# Fitting a minibinder to a salmonid PARP catalytic domain

The surface covered by this binder runs from a short helix, across a few strands, to loops that mix hydrophobic and charged side chains. It belongs to a PARP catalytic domain-containing protein from Salmoninae.

Target sequence: MDNFLDTGEHPEDQRTYVMFHGTSIEAAEMIKKNGFTPSRADISMLGAGVYVTRDIQKACNYPPGVSKSKRRVLKVRVDVGKVKIIDKQDHPMQKTWHTEHGYDTAWVPPGVNMVESNRQENCVYDPTRIKVMEVMKVNKKTM

Starting minibinder, 64 residues: MSRIERLAKKQGVTKEEAEAYLNAMYAGAEFRPPGLNSPEGKRLKKAAIKFYKLYLDEIRREKQ

In silico complex, binder last:
């Protein structure tokens, strides 16, 4: 079996996947040195966690408002643990999948009209599940 | 006054809001759009982007 999974396919529990995190040059330096800091739950779509994607094209468009020359993409390895699919806005577990239900990762499939890009996304509650493998530049005019 | 407090004041947001914006930008957070283009979701995203740009400009200036 090849180790690749289409970005639209459900990640399997207890598996490790290569994912991507788009960020600024400055944040990439800090993350590589100190590890990830999770988002706050109150303004984040899926609550507290680190947001990563198997879709490198999505990662290349982050962070919004920063030019591509000032962006970096972190190639990461993610131990997803127990995965919950969150496939619609206002899903009953949208922010409680970890705290009340014990899931380690929330996954938003592509094409469900939840995120602006309509591309897949993961929220990983525990940043220690994420290891930075590589820091890449965003050099292409596409994306 | 911390850098975050000073920049929050400049933008007209609370320190707590500014910290959340910075944290969300670092974590790659998806902002909460109730639907794709809700006014609240767009406002929140714009505020976070604005703060992050102020913050990056400050850090870059300090390195020169």

The binder met this surface with its second helix, its third helix and the loop between them. A script chose the swaps, applying each set to the best design so far, called the parent. All structures and outcomes here were predicted by computer, not measured. Target residues are always labelled as such, and all others are the binder's.

## Helix 2 and the connecting loop

The first design combined E19F, Y26F, E30R and F31W, and the computed effect on binding was negative. In the parent, the loop's E30 formed a salt bridge with target K58 and a hydrogen bond with target Y62, while Y26 in helix 2 rested against target A27 and M30. E19 and F31 only grazed the surface. The variant could not be placed reliably. Arginine beside target K58 may have traded attraction for repulsion, but any of the four swaps could have contributed.

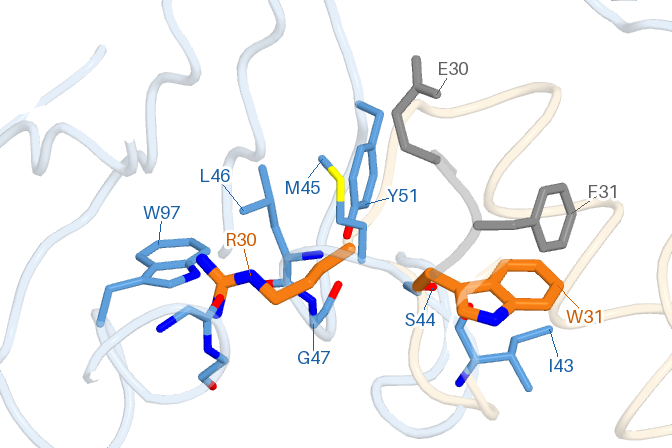
E30R and F31W overlaid on the parent's pose near target I43, M45 and Y51, with old side chains gray, new ones orange and target residues blue. Here and below, any dashes link polar atoms that lie close in one sampled model; a bond that most other predictions lack is treated as absent in the text.

When A24E and E30R went into the binder, predicted affinity fell. A24, in helix 2, had held its methyl group against target I43, an unpromising neighbor for a larger, charged glutamate, and the acid that paired with target K58 was again removed. With no dependable pose, both explanations remained guesses. The starting design stayed the parent.

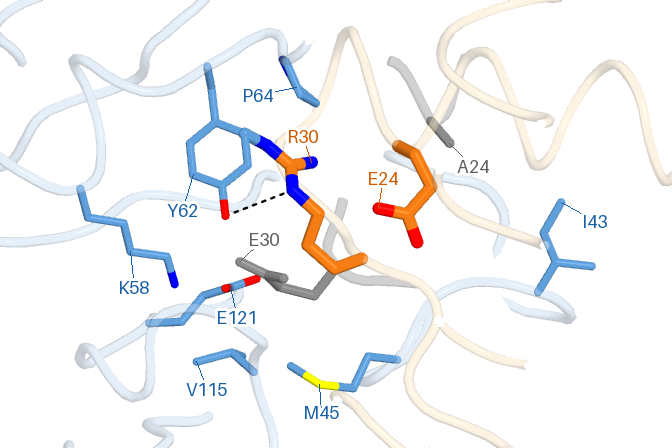
A24E and E30R with target I43, K58, Y62 and E121.

The N23L and R32F variant was predicted to bind more avidly than the parent. In helix 2, N23 had hydrogen-bonded to the backbone of target P38 and R40, whereas leucine leaned on target T37 and R40. In the loop, R32 had sat near the similarly charged target K95, whereas phenylalanine lay against target M45. Exchanging repulsion for a hydrophobic contact plausibly helped, though this design alone could not divide the credit. Both swaps were carried forward.

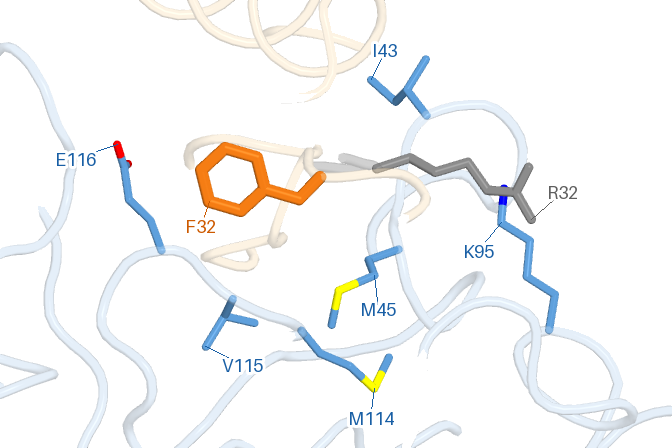
R32F with target I43, M45 and K95.

Following A29I, P33T, L36N and K63N, the target was expected to be bound far worse than by the parent. Within the loop, A29 had nestled against target Y51, while P33 and L36 made only glancing contact. In helix 3, K63 had formed a salt bridge with target E29. No trustworthy complex emerged. Crowding at position 29, a looser loop without proline and the missing charge pair were all possible causes.

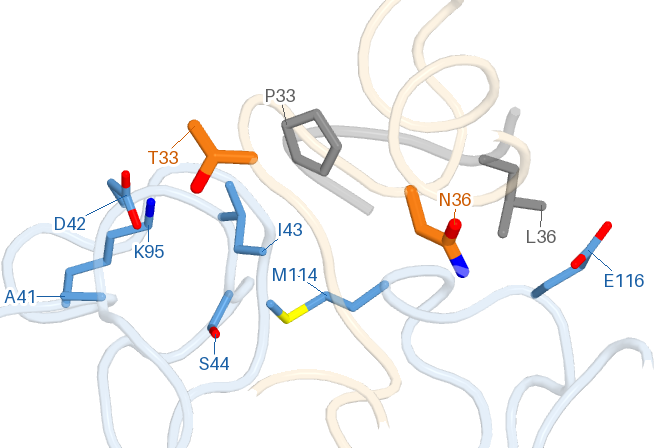
P33T and L36N overlaid on the parent's pose, with target D42, I43, M114 and E116.

Against the parent, L36A with I59L gave stronger predicted binding. L36 had skimmed the target loop from N113 to E116, and the smaller alanine settled against target E116. In helix 3, I59 had hardly reached target E26, but leucine, which branches farther from the backbone, made firmer contact. Either change in shape may have improved the fit, and the pair entered the parent together.

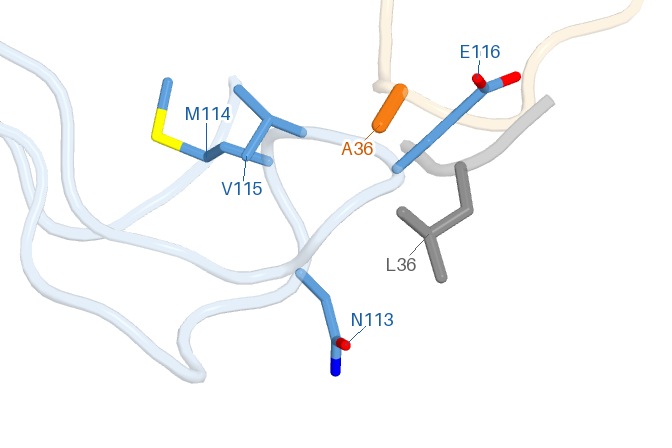
L36A beside target N113, M114, V115 and E116.

Reverting position 23 alone, with L23N, was computed to be negative for binding. Leucine had rested on target R40, while asparagine touched target S39 without recovering its original hydrogen bonds. Elsewhere, M25 left target P64, E30 lost its hydrogen bond to target Y62, and F32 lost its backbone bond to target I43. An amide without partners may have been a poor replacement for a nonpolar contact, so in this setting leucine was preferred and stayed.

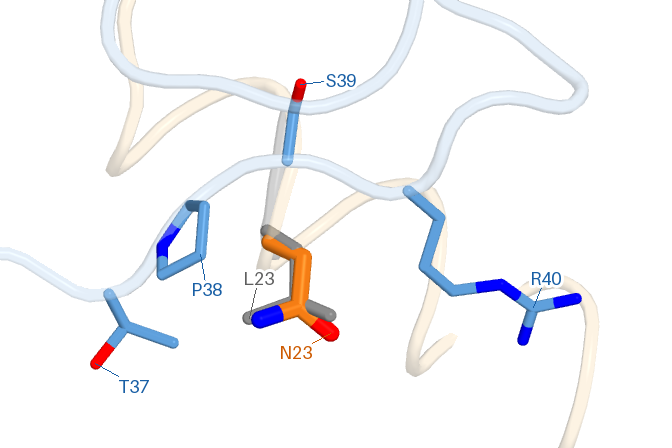
L23N beside target T37, P38, S39 and R40.

## Over the strands and their neighboring loops

With G28W and A36V in the binder, modelled affinity fell sharply. G28, at the start of the loop, had lain just within reach of target H21, Y51, Y62 and E121, and A36 had touched target E116. The variant had no reliable placement. Glycine can make few contacts and still matter, because it fits tight spaces and allows unusual backbone angles. Tryptophan probably did not fit here, although the valine's effect was not separated out.

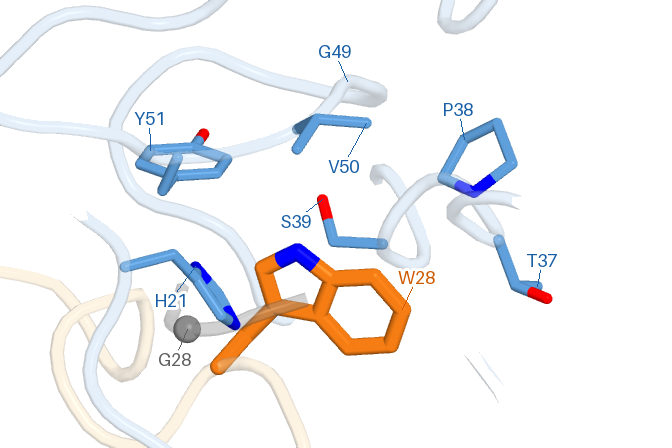
G28W with target H21, S39 and Y51.

A variant carrying Y26M, F31I, N37Y and L59R was expected to bind less avidly than the parent. Methionine kept the backbone bond to target H21 and the contacts with target A27 and M30, but lost tyrosine's reach to target I31 and T37. The binder's new I31 only brushed target I43, R59 scarcely met target E26, and K45 left target P64. Y37 did gain contacts with target N113 and E116, plus a hydrogen bond to the backbone of target V115. Those gains apparently could not offset the scattered losses, and the parent was kept.

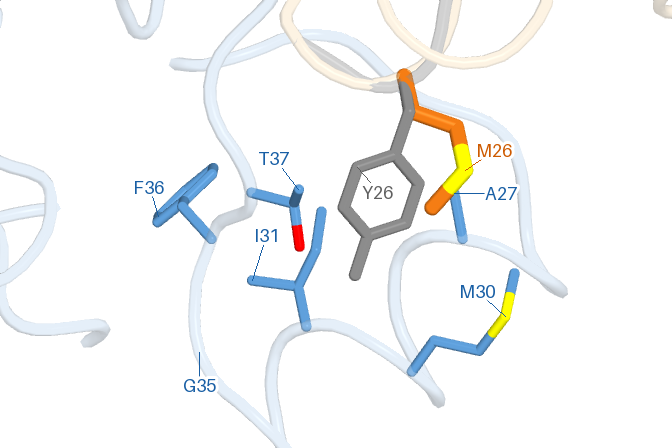
Y26M with target A27, M30, I31 and T37.

Following M25V, the target was predicted to be bound better than by the parent. This helix 2 position moved from target P64 to target P63. The backbone of A29 gained a hydrogen bond to target Y62, L23 reached target S39, and E30 left target M45 and bonded to the backbone of target E116. A20 lost contact with target R40. The compact valine seemed to let the helix and loop settle differently. As a lone swap it earned the credit, and it was carried forward.

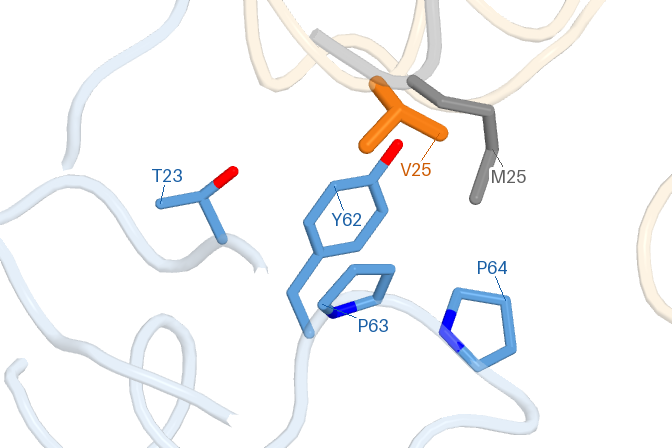
M25V beside target Y62, P63 and P64.

Compared with that parent, L23N, Y26M, F32K and R60Y together were stronger in predicted binding. This time N23 did hydrogen-bond to the backbone of target P38 and R40. M26 lay against target A27 and M30, without the former bond to target H21. K32 kept the backbone bond to target I43 but gave up phenylalanine's contacts with target S44 and M45.

In helix 3, R60 had paired with target E26 while sitting near the positive target K70. Tyrosine rested on target I25 instead, and D57 gained a salt bridge with target K70, perhaps helped by the departure of a competing charge. All four swaps were kept, with none isolated as the cause. L23N and Y26M had both appeared in designs predicted to be weaker, a reminder that a swap must be judged in its context.

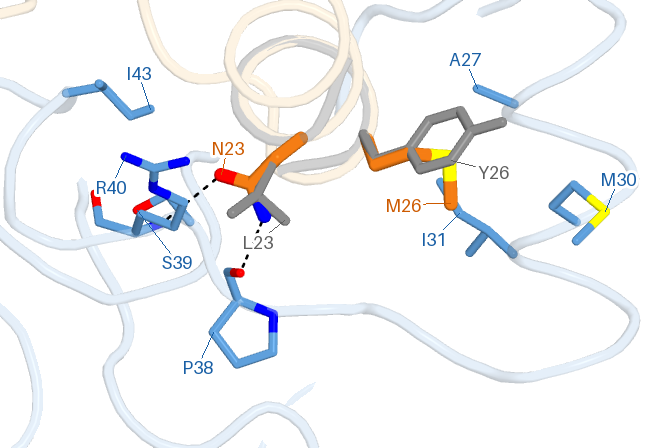
L23N and Y26M with target A27, M30, P38 and R40.

The computed effect of A20E, V25Y, E30R and P34N was strongly negative for binding. V25 had sat against target P63, and E30 against target V115 and E116, while A20 and P34 were marginal contacts. Arginine might have looked attractive near the acidic target E116, yet this design, like the earlier ones containing E30R, could not be positioned with confidence. A bulky ring at position 25 was another suspect.

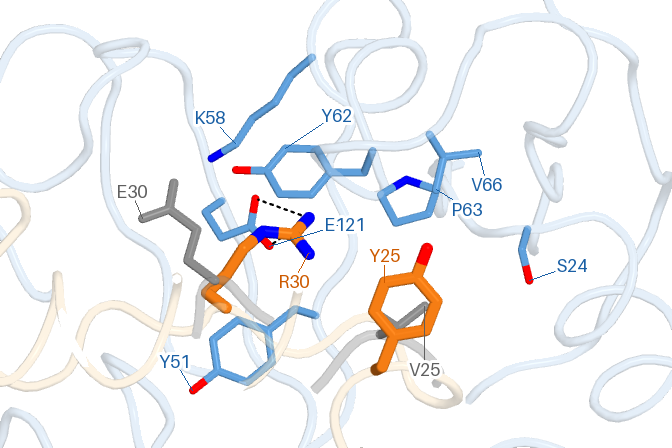
V25Y and E30R with target K58, Y62, P63 and E121.

When M26S and G28L were introduced, predicted affinity dropped steeply. M26 had covered target A27 and M30, a nonpolar patch that small, polar serine would struggle to fill. G28 had been close to target H21, G22 and Y51. There was no credible pose to inspect, but the result echoed the design containing G28W and suggested little room for a large side chain there.

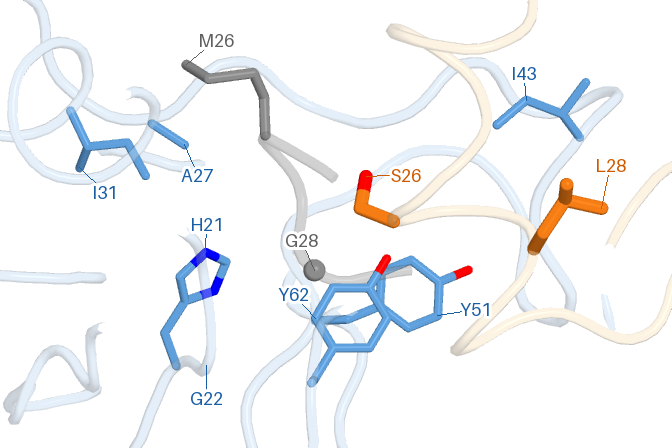
M26S and G28L overlaid on the parent's pose, with target H21, A27, Y51 and Y62.

## Along the two contact helices

The E16D and K63L variant was predicted to bind about as well as the parent. In helix 2, aspartate formed a salt bridge with target R40, which glutamate had only brushed. Near the end of helix 3, leucine met target I25 and K70, where lysine had lacked a steady partner. The added contacts did not explain the flat result, though interactions at an exposed rim often contribute little. Neither swap was kept.

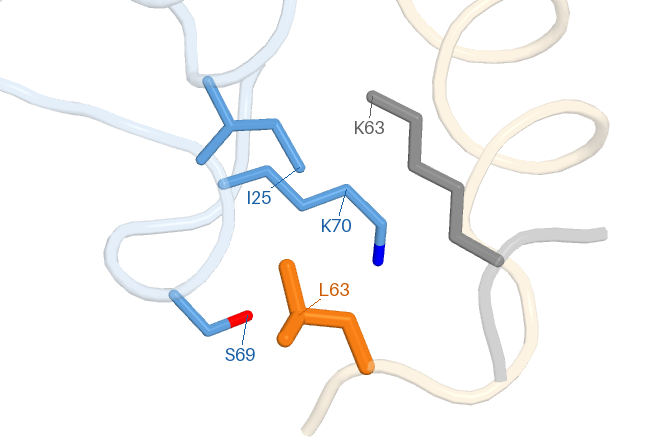
K63L near target I25, S69 and K70, with the parent overlaid on the variant's pose.

Following A24V and Y52R, binding was expected to be far worse than the parent's. Y52, in helix 3, had hydrogen-bonded to target S24 and lain against target S24 and V66, a combination that flexible, charged arginine might not reproduce. A24 had lightly touched target I43 and Y62, where valine may have been too wide. The variant's pose was too uncertain to distinguish these possibilities.

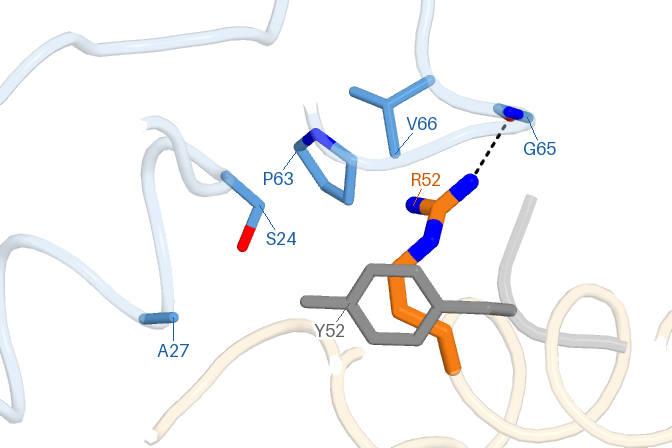
Y52R with target S24, P63 and V66.

Set against the parent, V25M was equivalent in predicted binding. Methionine touched target Y62 in place of valine's contact with target P63. M26 regained its backbone bond to target H21, and Y52 shifted its packing from target S24 to target P63. These exchanges may have cancelled out, and valine's earlier advantage evidently depended on the surrounding sequence. V25 stayed.

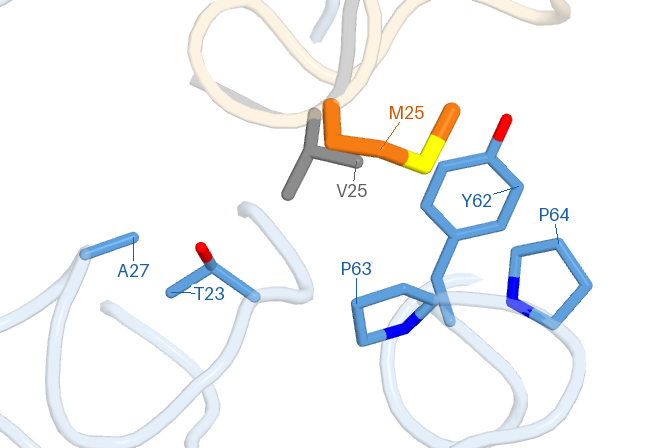
V25M beside target Y62, P63 and P64.

The computed outcome of D57E with Y60R was flat for binding. E57 lost the salt bridge that aspartate had made with target K70. R60 left target I25 and paired with target E26, at the price of lying near target K70, while L56 moved from target V66 to target E26. One salt bridge seemed to substitute for another, and the parent was retained.

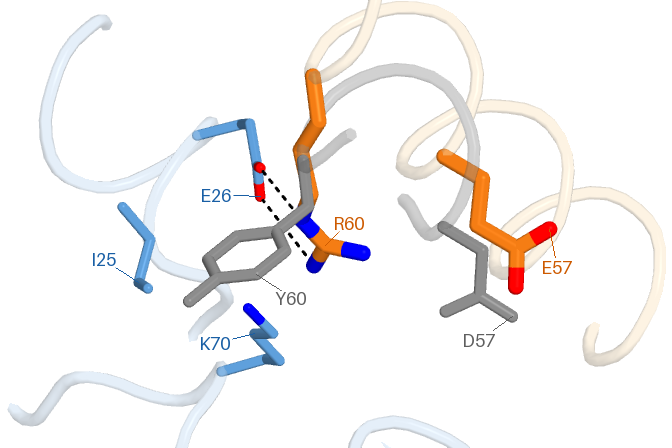
D57E and Y60R with target I25, E26 and K70.

## What this surface asks of a binder

The best design overall was the one produced by L23N, Y26M, F32K and R60Y. It had a confidently modelled interface and far better predicted binding than the start. Its net changes were M25V, Y26M, R32K, L36A, I59L and R60Y, since position 23 had returned to asparagine.

Final sequence: MSRIERLAKKQGVTKEEAEAYLNAVMAGAEFKPPGANSPEGKRLKKAAIKFYKLYLDELYREKQ

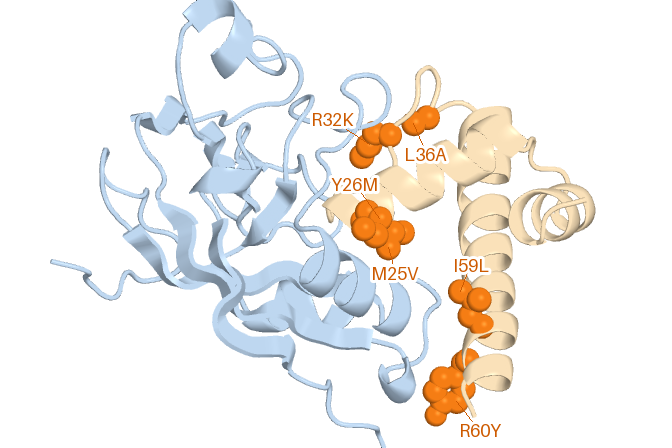
The final complex, with the target pale blue, the binder pale orange and side chains that differ from the start as orange spheres.

The predictions favored small residues where helix 2 turns into the loop. There, A27, G28 and A29 lay close to target Y51, with backbone hydrogen bonds to target Y51 and Y62. Around them, the preferred designs offered nonpolar surfaces: valine or methionine at 25 near target Y62 and P63, methionine or tyrosine at 26 against target A27 and M30, and F31 on target I43. They also kept glutamate at 30. Position 23 suited leucine, or asparagine when its hydrogen bonds formed, while position 32 could bond to target I43 through its backbone with either phenylalanine or lysine.

Along helix 3, the predictions favored Y52 and L56 over target S24 and V66, I49 on target P64, and L59 on target E26, a swap that arrived together with the loop's A36. K45 paired with target E116, and a salt bridge from either D57 to target K70 or R60 to target E26 served about equally.

The changes to avoid, by these predictions, were bulk at 24, 28 or 29, arginine at 30 or 52, and serine at 26. Each was tried only alongside other swaps, so the warnings are best supported where they recurred, at positions 24, 28 and 30.